Student: The target is Ribonuclease P protein component 4 from Methanocella, possibly one domain of it.
Target sequence: MKGKSKKGRDQRSFNVDLANQRIERLFEMAAEVYPERPDLADRYVDIARRISMRHRVSIPRELKRNVCKDCYAYLRPGSNARVRADGHNVVITCLKCGGVRRYPYK
Starting design, a nanobody, with residues counted straight along the chain: EVQLVESGGGLVEAGGSLRLSCVASGLTGDNSSMAWFRQVPGQEREFVSHISYSGRFIYYADSVKGRFTISRDNAKNAMYLQMNELKPDDTAVYYCAANLGPGFFASLAKYIEFWGQGTQVTVSS

Predicted complex (target, then binder):
Amino acid sequence: MKGKSKKGRDQRSFNVDLANQRIERLFEMAAEVYPERPDLADRYVDIARRISMRHRVSIPRELKRNVCKDCYAYLRPGSNARVRADGHNVVITCLKCGGVRRYPYK
Amino acid sequence: EVQLVESGGGLVEAGGSLRLSCVASGLTGDNSSMAWFRQVPGQEREFVSHISYSGRFIYYADSVKGRFTISRDNAKNAMYLQMNELKPDDTAVYYCAANLGPGFFASLAKYIEFWGQGTQVTVSS
Repeated sequence: MKGKSKKGRDQRSFNVDLANQRIERLFEMAAEVYPERPDLADRYVDIARRISMRHRVSIPRELKRNVCKDCYAYLRPGSNARVRADGHNVVITCLKCGGVRRYPYK
Repeated sequence: EVQLVESGGGLVEAGGSLRLSCVASGLTGDNSSMAWFRQVPGQEREFVSHISYSGRFIYYADSVKGRFTISRDNAKNAMYLQMNELKPDDTAVYYCAANLGPGFFASLAKYIEFWGQGTQVTVSS
């Protein structure tokens, strides 16, 4: 975090921290509204993705799994996302678009 | 070393209730998440319910919502699944799963680090 002006570096660090907080809050809001408004949950996730791209901050891996990589819907485990374990992988199926992702586990 | 031990399974008539317990030993820290999965022979283990360390984030599969209640007691390193209004379709081996990690999970492979040996639940019609 050195090599730039002190004022510019302080502003960038603050913006990144704010972006992370907003991303986390948007995923919390998506979880809260999903039962009644899954369309709104999708919108909150879309906003979080745009914040991530604008500020070059990664969405935490645990939250990325709540977004379909094919259709970008908010995924609710056990609802619009089937979650299974096959002995080697956690398999997540988006029931909206049929997208399937496999994640190895230890 | 982390070890998860499930108990409370058994044979019950449809409409009945069971309470499953999972006791973890060697699970340290204050950020573990725990979950229940179930497996019918010939099928993959399927998500049932999840609870965060704080108990703040609780999720249920739609097939069990309203009938099952997950809870945990962090002082005992234990998680519970109260299963009411049991149906024959709930017949399965129920597995406890745990992960060391923050926040919401069930969709992240790295959060399923430990599994129990399972407890059989059989619901007769």
The structures and the binding effects discussed here are all computed by a structural model, so they are likely but have not been checked by measurement.

Student: Round 1 makes the replacement Phe105Ile in the binder's CDR3 loop. The old Phe105 has no steady contact with the target. Does the Phe105Ile variant retain less affinity than the incumbent, the best design so far?

Tutor: Yes, it is predicted to retain less, by a plain margin. The model finds no reliable placement for the variant, so Ile105 has no contacts to read. Since Phe105 wasn't holding the target either, the contacts don't explain the loss. The starting design remains the incumbent.

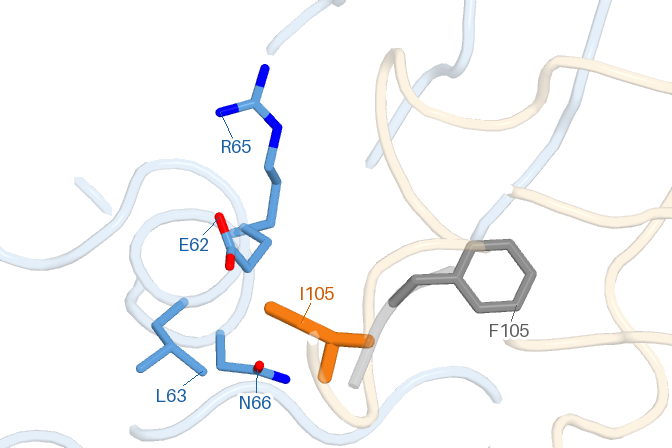
Phe105Ile, with the old side chain in gray, the new one in orange and the target's Glu62, Leu63, Arg65 and Asn66 in blue. In every panel, a dashed line is a polar contact in that particular model; the text follows the consensus of the predictions, so the two can differ.

Student: Round 2 is Ile112Val, also in CDR3. Ile112 only grazes the target's Val90, Tyr105 and Lys106. Rate it as positive, negative or null for affinity.

Tutor: Negative, most likely, and strongly so. The predicted complex loses its definition, which leaves no new contacts to describe. Val is slightly smaller than Ile and just as greasy, so such light contacts don't account for so large a drop. The incumbent is unchanged.

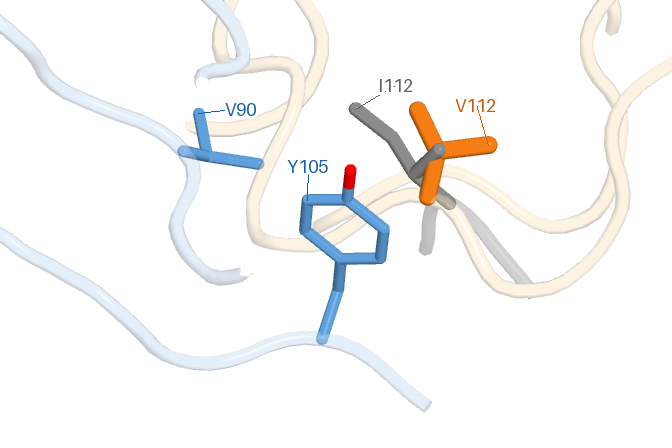
Ile112Val beside the target's Val90 and Tyr105.

Student: Round 3 is Arg56Gln in CDR2. Arg56 forms a salt bridge with the target's Glu28. What is the expected affinity change?

Tutor: A decrease, of plain size. The model can't place this variant with confidence. A likely reason is charge: Gln is polar but neutral, so it can't form a salt bridge with Glu28. Arg56 stays.

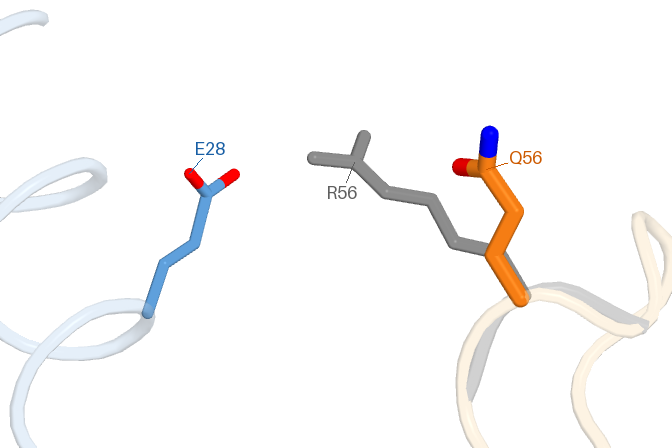
Arg56Gln near the target's Glu28.

Student: Round 4 is Ala106Asp in CDR3. Ala106 makes no steady contact with the target. Assume Asp were introduced. Is binding predicted to drop?

Tutor: No, it's predicted to rise, plainly. Asp106 forms salt bridges with the target's Arg61 and Arg65. Nearby, the binder's Phe105 now lies against Arg65, Pro77 and Ile92, while Ala61, Ser107 and Ala109 each give up a contact. The likely gain is a negative charge set among positive ones. This design becomes the incumbent, so Asp106 is carried forward.

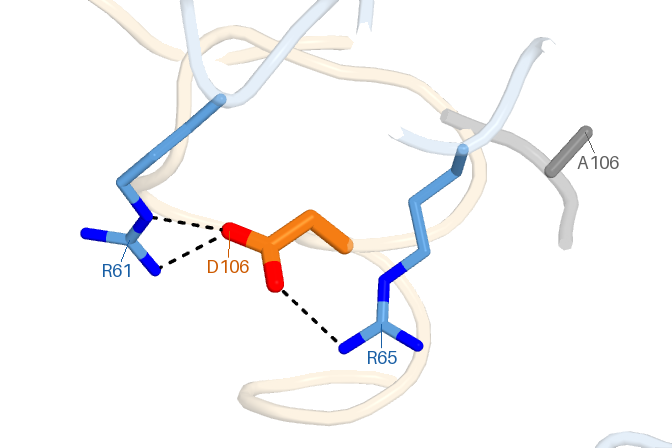
Ala106Asp and the target's Arg61 and Arg65.

Student: Round 5 puts Leu108Tyr into that new incumbent. Leu108, in CDR3, just brushes the target's Val90. Choose one label: beneficial, detrimental or neutral.

Tutor: Detrimental, by a large predicted margin. No trustworthy pose emerges for Tyr108. Tyr is bulkier than Leu and carries a polar hydroxyl, so it may not fit where Leu does, though that is only an inference. Leu108 stays.

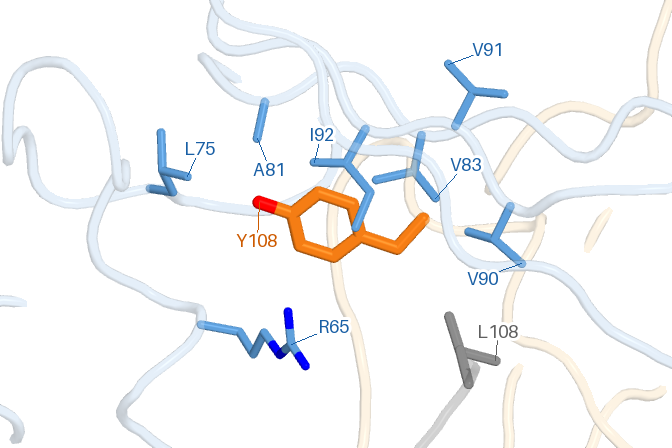
Leu108Tyr, with the target's Arg65, Leu75, Ala81, Val83, Val90, Val91 and Ile92 drawn.

Student: Round 6 is Tyr59Gln in CDR2. Tyr59 rests against the target's Arg76 and Pro77. Does the variant retain less affinity than the incumbent?

Tutor: Yes, the prediction is that it retains plainly less. Gln59 still lies against Arg76 and Pro77, but without an aromatic ring, which probably makes it a poorer partner for them. Elsewhere, Asp106 loses its salt bridge with Arg65, and the binder's Glu113 leaves Lys106. The incumbent holds.

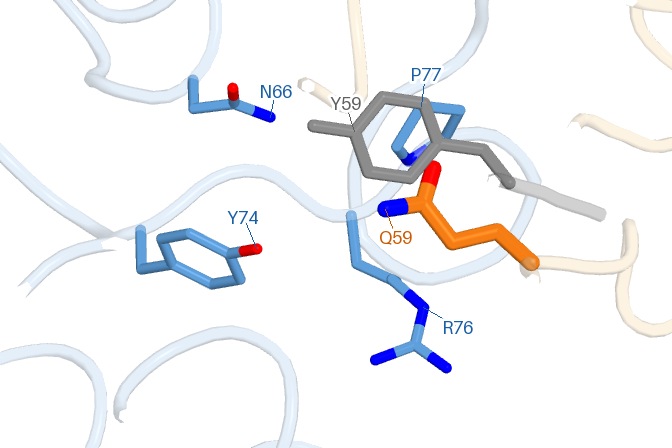
Tyr59Gln near the target's Asn66, Tyr74, Arg76 and Pro77.

Student: Round 7 is Ala109Asp in CDR3. Ala109 sits against the target's Tyr103. Rate it as positive, negative or null for affinity.

Tutor: Null, most likely. Asp109 gives up Tyr103 and makes only light contact with the target's Arg65 and Pro104. One small contact is traded for another, which may be why little changes. With no predicted gain, Ala109 stays.

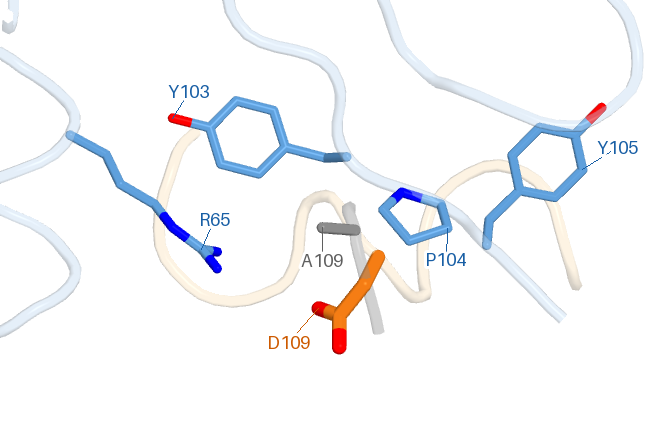
Ala109Asp among the target's Arg65, Tyr103, Pro104 and Tyr105.

Student: Round 8 returns to position 106 with Asp106Tyr. Asp106 holds salt bridges with the target's Arg61 and Arg65. What is the expected affinity change?

Tutor: A large decrease. The model no longer settles on a dependable complex. Tyr lacks the negative charge that pairs with the two arginines, and that is the likeliest reason. Asp106 stays in the incumbent.

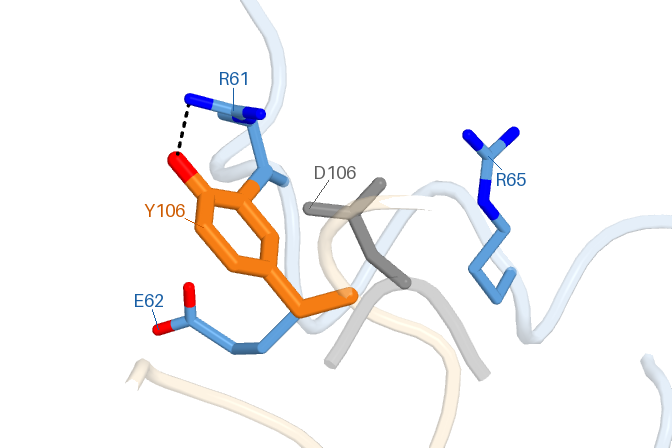
Asp106Tyr near the target's Arg61, Glu62 and Arg65.

Student: Round 9 is Phe105Leu. In this incumbent, Phe105 lies against the target's Arg65, Pro77 and Ile92. Assume Leu were introduced. Is binding predicted to drop?

Tutor: No, it's predicted to stay level. Leu105 touches the same three residues, and the one contact lost is Glu113 against Lys106. Leu is also hydrophobic, so it can probably do much the same job here. It brings no predicted gain, so Phe105 is kept.

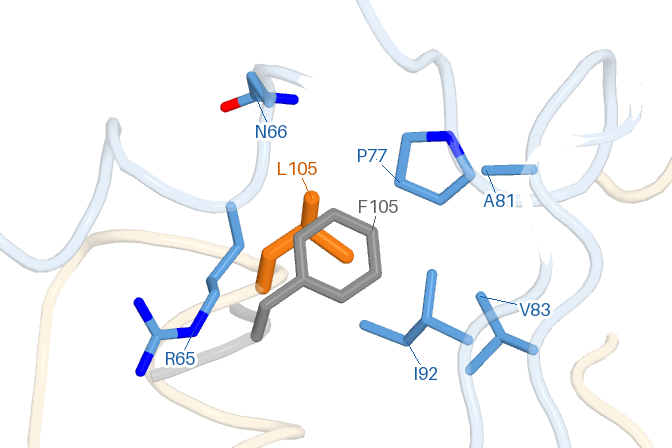
Phe105Leu, with the target's Arg65, Asn66, Pro77, Ala81, Val83 and Ile92 drawn.

Student: Round 10 is Phe104Tyr, next door in CDR3. Phe104 packs against the target's Pro77 and Val83. Choose one label: beneficial, detrimental or neutral.

Tutor: Detrimental, with a large predicted loss. The variant's pose is too uncertain to read. Tyr is Phe plus a hydroxyl, so the likely trouble is a polar group placed against nonpolar Pro77 and Val83. Phe104 stays.

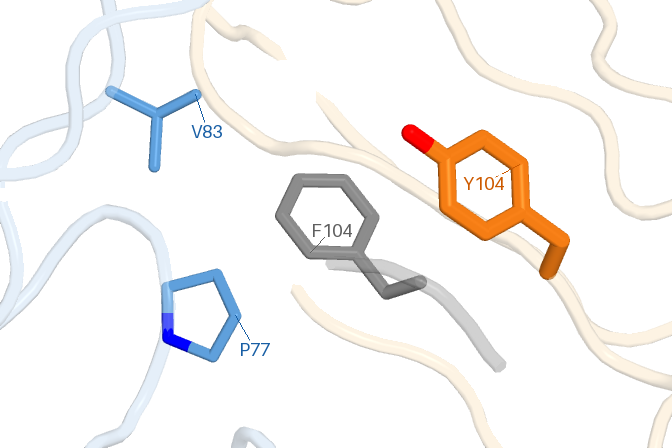
Phe104Tyr facing the target's Pro77 and Val83.

Student: Round 11 is Tyr59Arg. As before, Tyr59 rests on the target's Arg76 and Pro77. Does this variant retain less affinity than the incumbent?

Tutor: Yes, far less, according to the prediction. No believable placement comes out for Arg59. It loses the aromatic ring, as Gln did, and also brings a positive charge close to the target's Arg76, which probably repels it. The incumbent is unchanged.

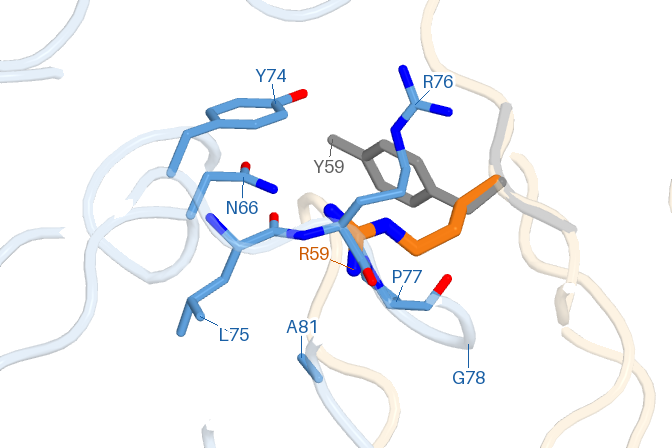
Tyr59Arg near the target's Asn66, Tyr74, Leu75, Arg76, Pro77, Gly78 and Ala81.

Student: Round 12 is Ile112Met. Ile112 now packs on the target's Val90 and Tyr105. Rate it as positive, negative or null for affinity.

Tutor: Negative, most likely, by a plain margin. Met112 has no lasting contact with the target. Ala109 also leaves Tyr103 and Glu113 leaves Lys106, though the backbone of Phe105 gains a hydrogen bond to Arg65. Met is longer and more flexible than Ile, and may not fill the same space. Ile112 stays.

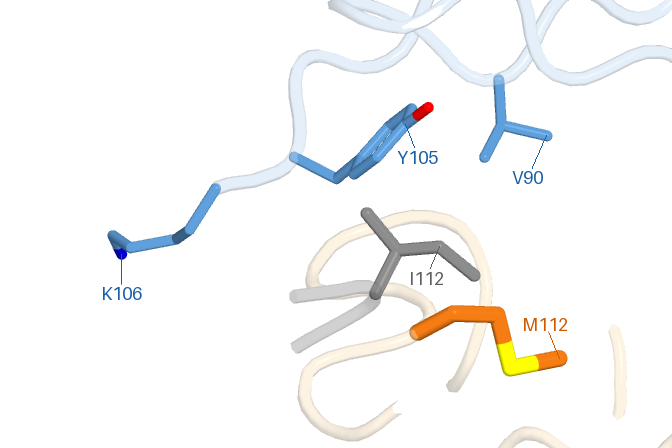
Ile112Met near the target's Val90, Tyr105 and Lys106.

Student: Round 13 is Arg56Leu. Arg56 packs against the target's Glu28 and forms a salt bridge with it. What is the expected affinity change?

Tutor: A decrease, of plain size. Leu56 makes no steady contact with the target, and Glu113 loses Lys106 as well. Like Gln, Leu has no positive charge to offer Glu28, so the missing salt bridge is the likely cause. Arg56 stays.

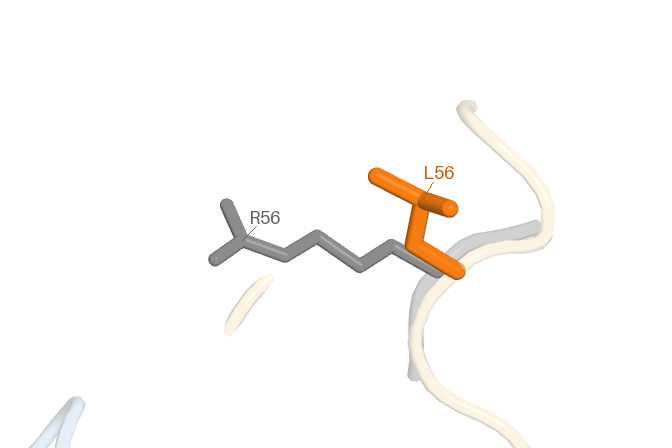
Arg56Leu, with no target residue close enough to be drawn.

Student: Round 14 is Asp106Asn, a close match in size. Asp106 has its salt bridges with the target's Arg61 and Arg65. Assume Asn were introduced. Is binding predicted to drop?

Tutor: Yes, predicted to drop, plainly. The side chain of Asn106 manages a hydrogen bond to the backbone of Arg61, but both salt bridges are gone. With size nearly constant, the lost negative charge is the likely reason. Asp106 stays.

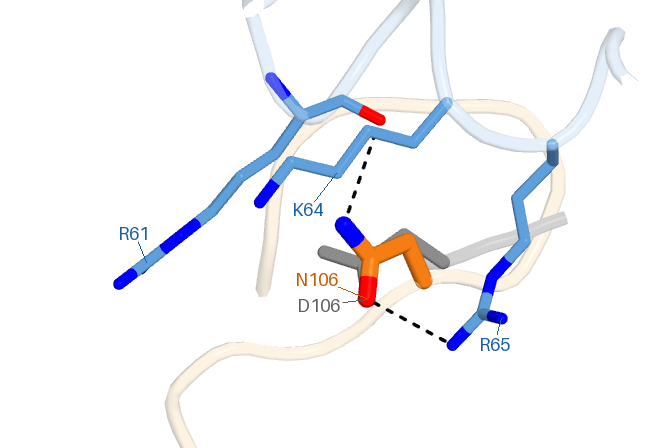
Asp106Asn near the target's Arg61, Lys64 and Arg65.

Student: Round 15 is Gly103His in CDR3. Gly103 barely meets the target's Glu62. Choose one label: beneficial, detrimental or neutral.

Tutor: Detrimental, by a plain predicted margin. His103 finds no stable partner on the target. Asp106 loses its salt bridge with Arg65, while Ala109 gains contact with that same arginine. A bulky side chain in place of none may disturb the loop. The incumbent holds.

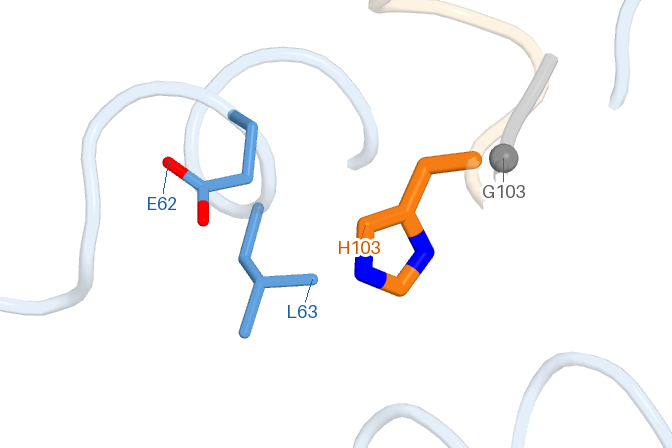
Gly103His near the target's Glu62 and Leu63.

Student: Round 16 is Asp106Trp. Asp106 still bridges the target's Arg61 and Arg65. Does the variant retain less affinity than the incumbent?

Tutor: Yes, it is predicted to retain plainly less. Trp106 gains a good deal: it packs on Arg65, Pro77 and Ile92, and both its side chain and its backbone hydrogen-bond with Arg65. But the whole binder shifts, Phe104 loses Pro77, and Ala109 loses Tyr103. The new contacts probably don't make up for the lost charge pairing. Asp106 stays.

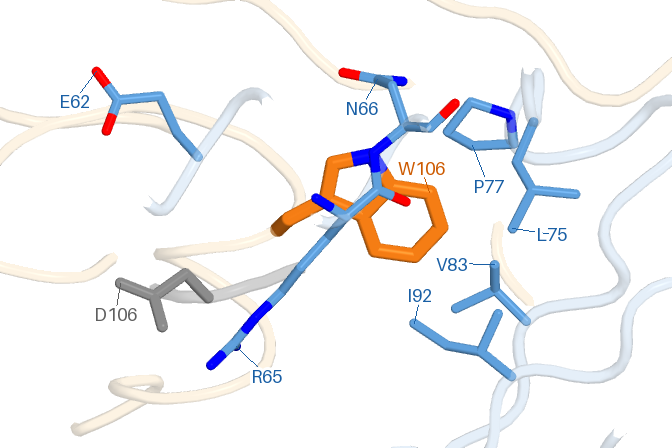
Asp106Trp among the target's Glu62, Arg65, Asn66, Leu75, Pro77, Val83 and Ile92.

Student: Round 17 is Tyr111Ser in CDR3. In the incumbent, Tyr111 has no steady contact with the target. Rate it as positive, negative or null for affinity.

Tutor: Positive, most likely, by a plain margin. Ser111 packs on the target's Val90 and Tyr103. Its side chain hydrogen-bonds to the backbone of Tyr103 and Pro104, and its own backbone bonds with that of Pro104. Phe104 loses Pro77 and Ala109 loses Tyr103. A small, polar residue probably sits closer to the target's backbone here than bulky Tyr. This is the new incumbent, carrying Asp106 and Ser111.

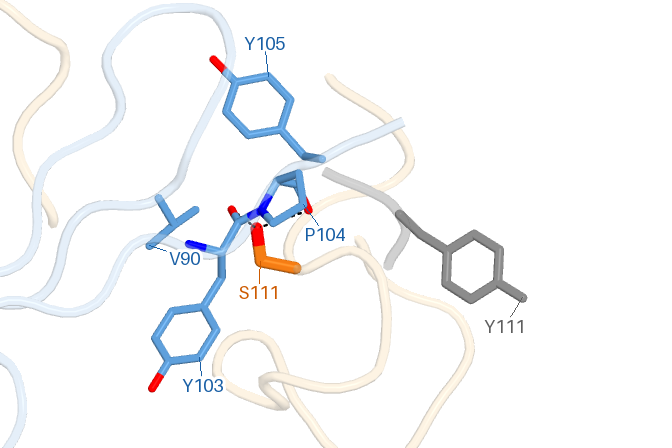
Tyr111Ser near the target's Val90, Tyr103, Pro104 and Tyr105.

Student: Round 18 is Phe57Trp in CDR2. Phe57 packs on the target's Glu62 and Leu63. What is the expected affinity change?

Tutor: A large increase. Trp57 keeps Glu62 and Leu63, adds packing on Phe27 and Glu28, and forms a hydrogen bond with Glu62. Trp is a larger aromatic than Phe and has an N-H group, which probably accounts for the wider contact and the new bond. It joins Asp106 and Ser111 in the incumbent.

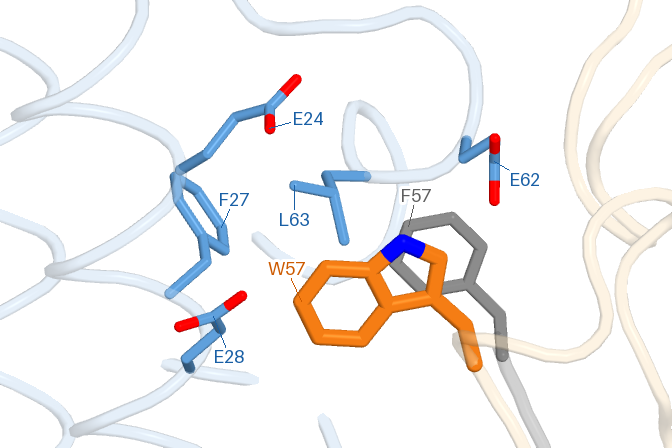
Phe57Trp among the target's Glu24, Phe27, Glu28, Glu62 and Leu63.

Student: Round 19 is Trp57His. Trp57 packs on the target's Phe27, Glu28, Glu62 and Leu63, and hydrogen-bonds to Glu62. Assume His were introduced. Is binding predicted to drop?

Tutor: Yes, predicted to drop, and by a lot. His57 holds no steady contact, and the binder shifts on the target. Arg56 loses its salt bridge with Glu28, and Tyr59 loses a hydrogen bond to Asn66. His is smaller and more polar than Trp, so it probably can't cover the same surface. Trp57 stays.

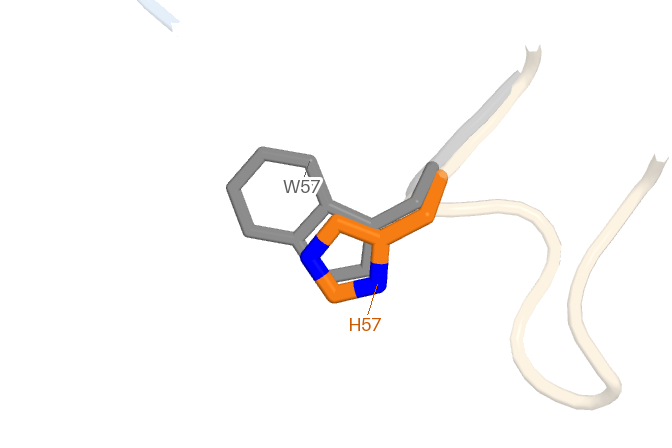
Trp57His, with no target residue close enough to be drawn.

Student: Which design is the overall best, then?

Tutor: The incumbent from round 18, with Ala106Asp, Tyr111Ser and Phe57Trp. It is predicted to bind far better than the start, and its modelled interface is confident.
Final design: EVQLVESGGGLVEAGGSLRLSCVASGLTGDNSSMAWFRQVPGQEREFVSHISYSGRWIYYADSVKGRFTISRDNAKNAMYLQMNELKPDDTAVYYCAANLGPGFFDSLAKSIEFWGQGTQVTVSS

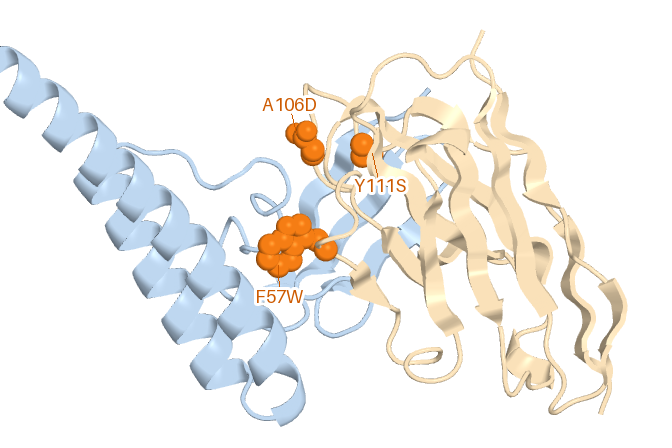
The whole final complex, with the target in pale blue, the binder in pale orange and the side chains that differ from the start as orange spheres.

Student: What does this target want from a binder?

Tutor: The predictions favor matching its charges first. Arg56 faces the acidic Glu24 and Glu28, and both neutral replacements there are predicted to cost affinity. Asp106 faces the basic Arg61, with Arg65 close by, and Asn, Tyr and Trp all fall short of it.

Next comes aromatic and greasy surface. Position 57 favors a broad aromatic, with Trp ahead of Phe and far ahead of His. Position 59 favors Tyr over Gln and, above all, over Arg, which sits badly near the target's Arg76. Phe104 should stay free of a hydroxyl. Position 105 seems to accept Leu as well as Phe; Ile did worse, but it was tried before Asp106 was present.

The far end of CDR3 wants close fits: a small polar Ser at 111, beside the backbone of the target's Tyr103, and Ile at 112, where both Val and Met are predicted to lose. Leu108 and Gly103 are also best left alone, on one trial each, while 109 looks tolerant of Asp. The framework helps too, with Arg45 and Phe47 pairing backbone to backbone with the target's Ala85 and Val83, though no replacement tested them.

So avoid neutral side chains at 56 and 106, added positive charge near Arg76, and bulk or polarity where the loop already fits.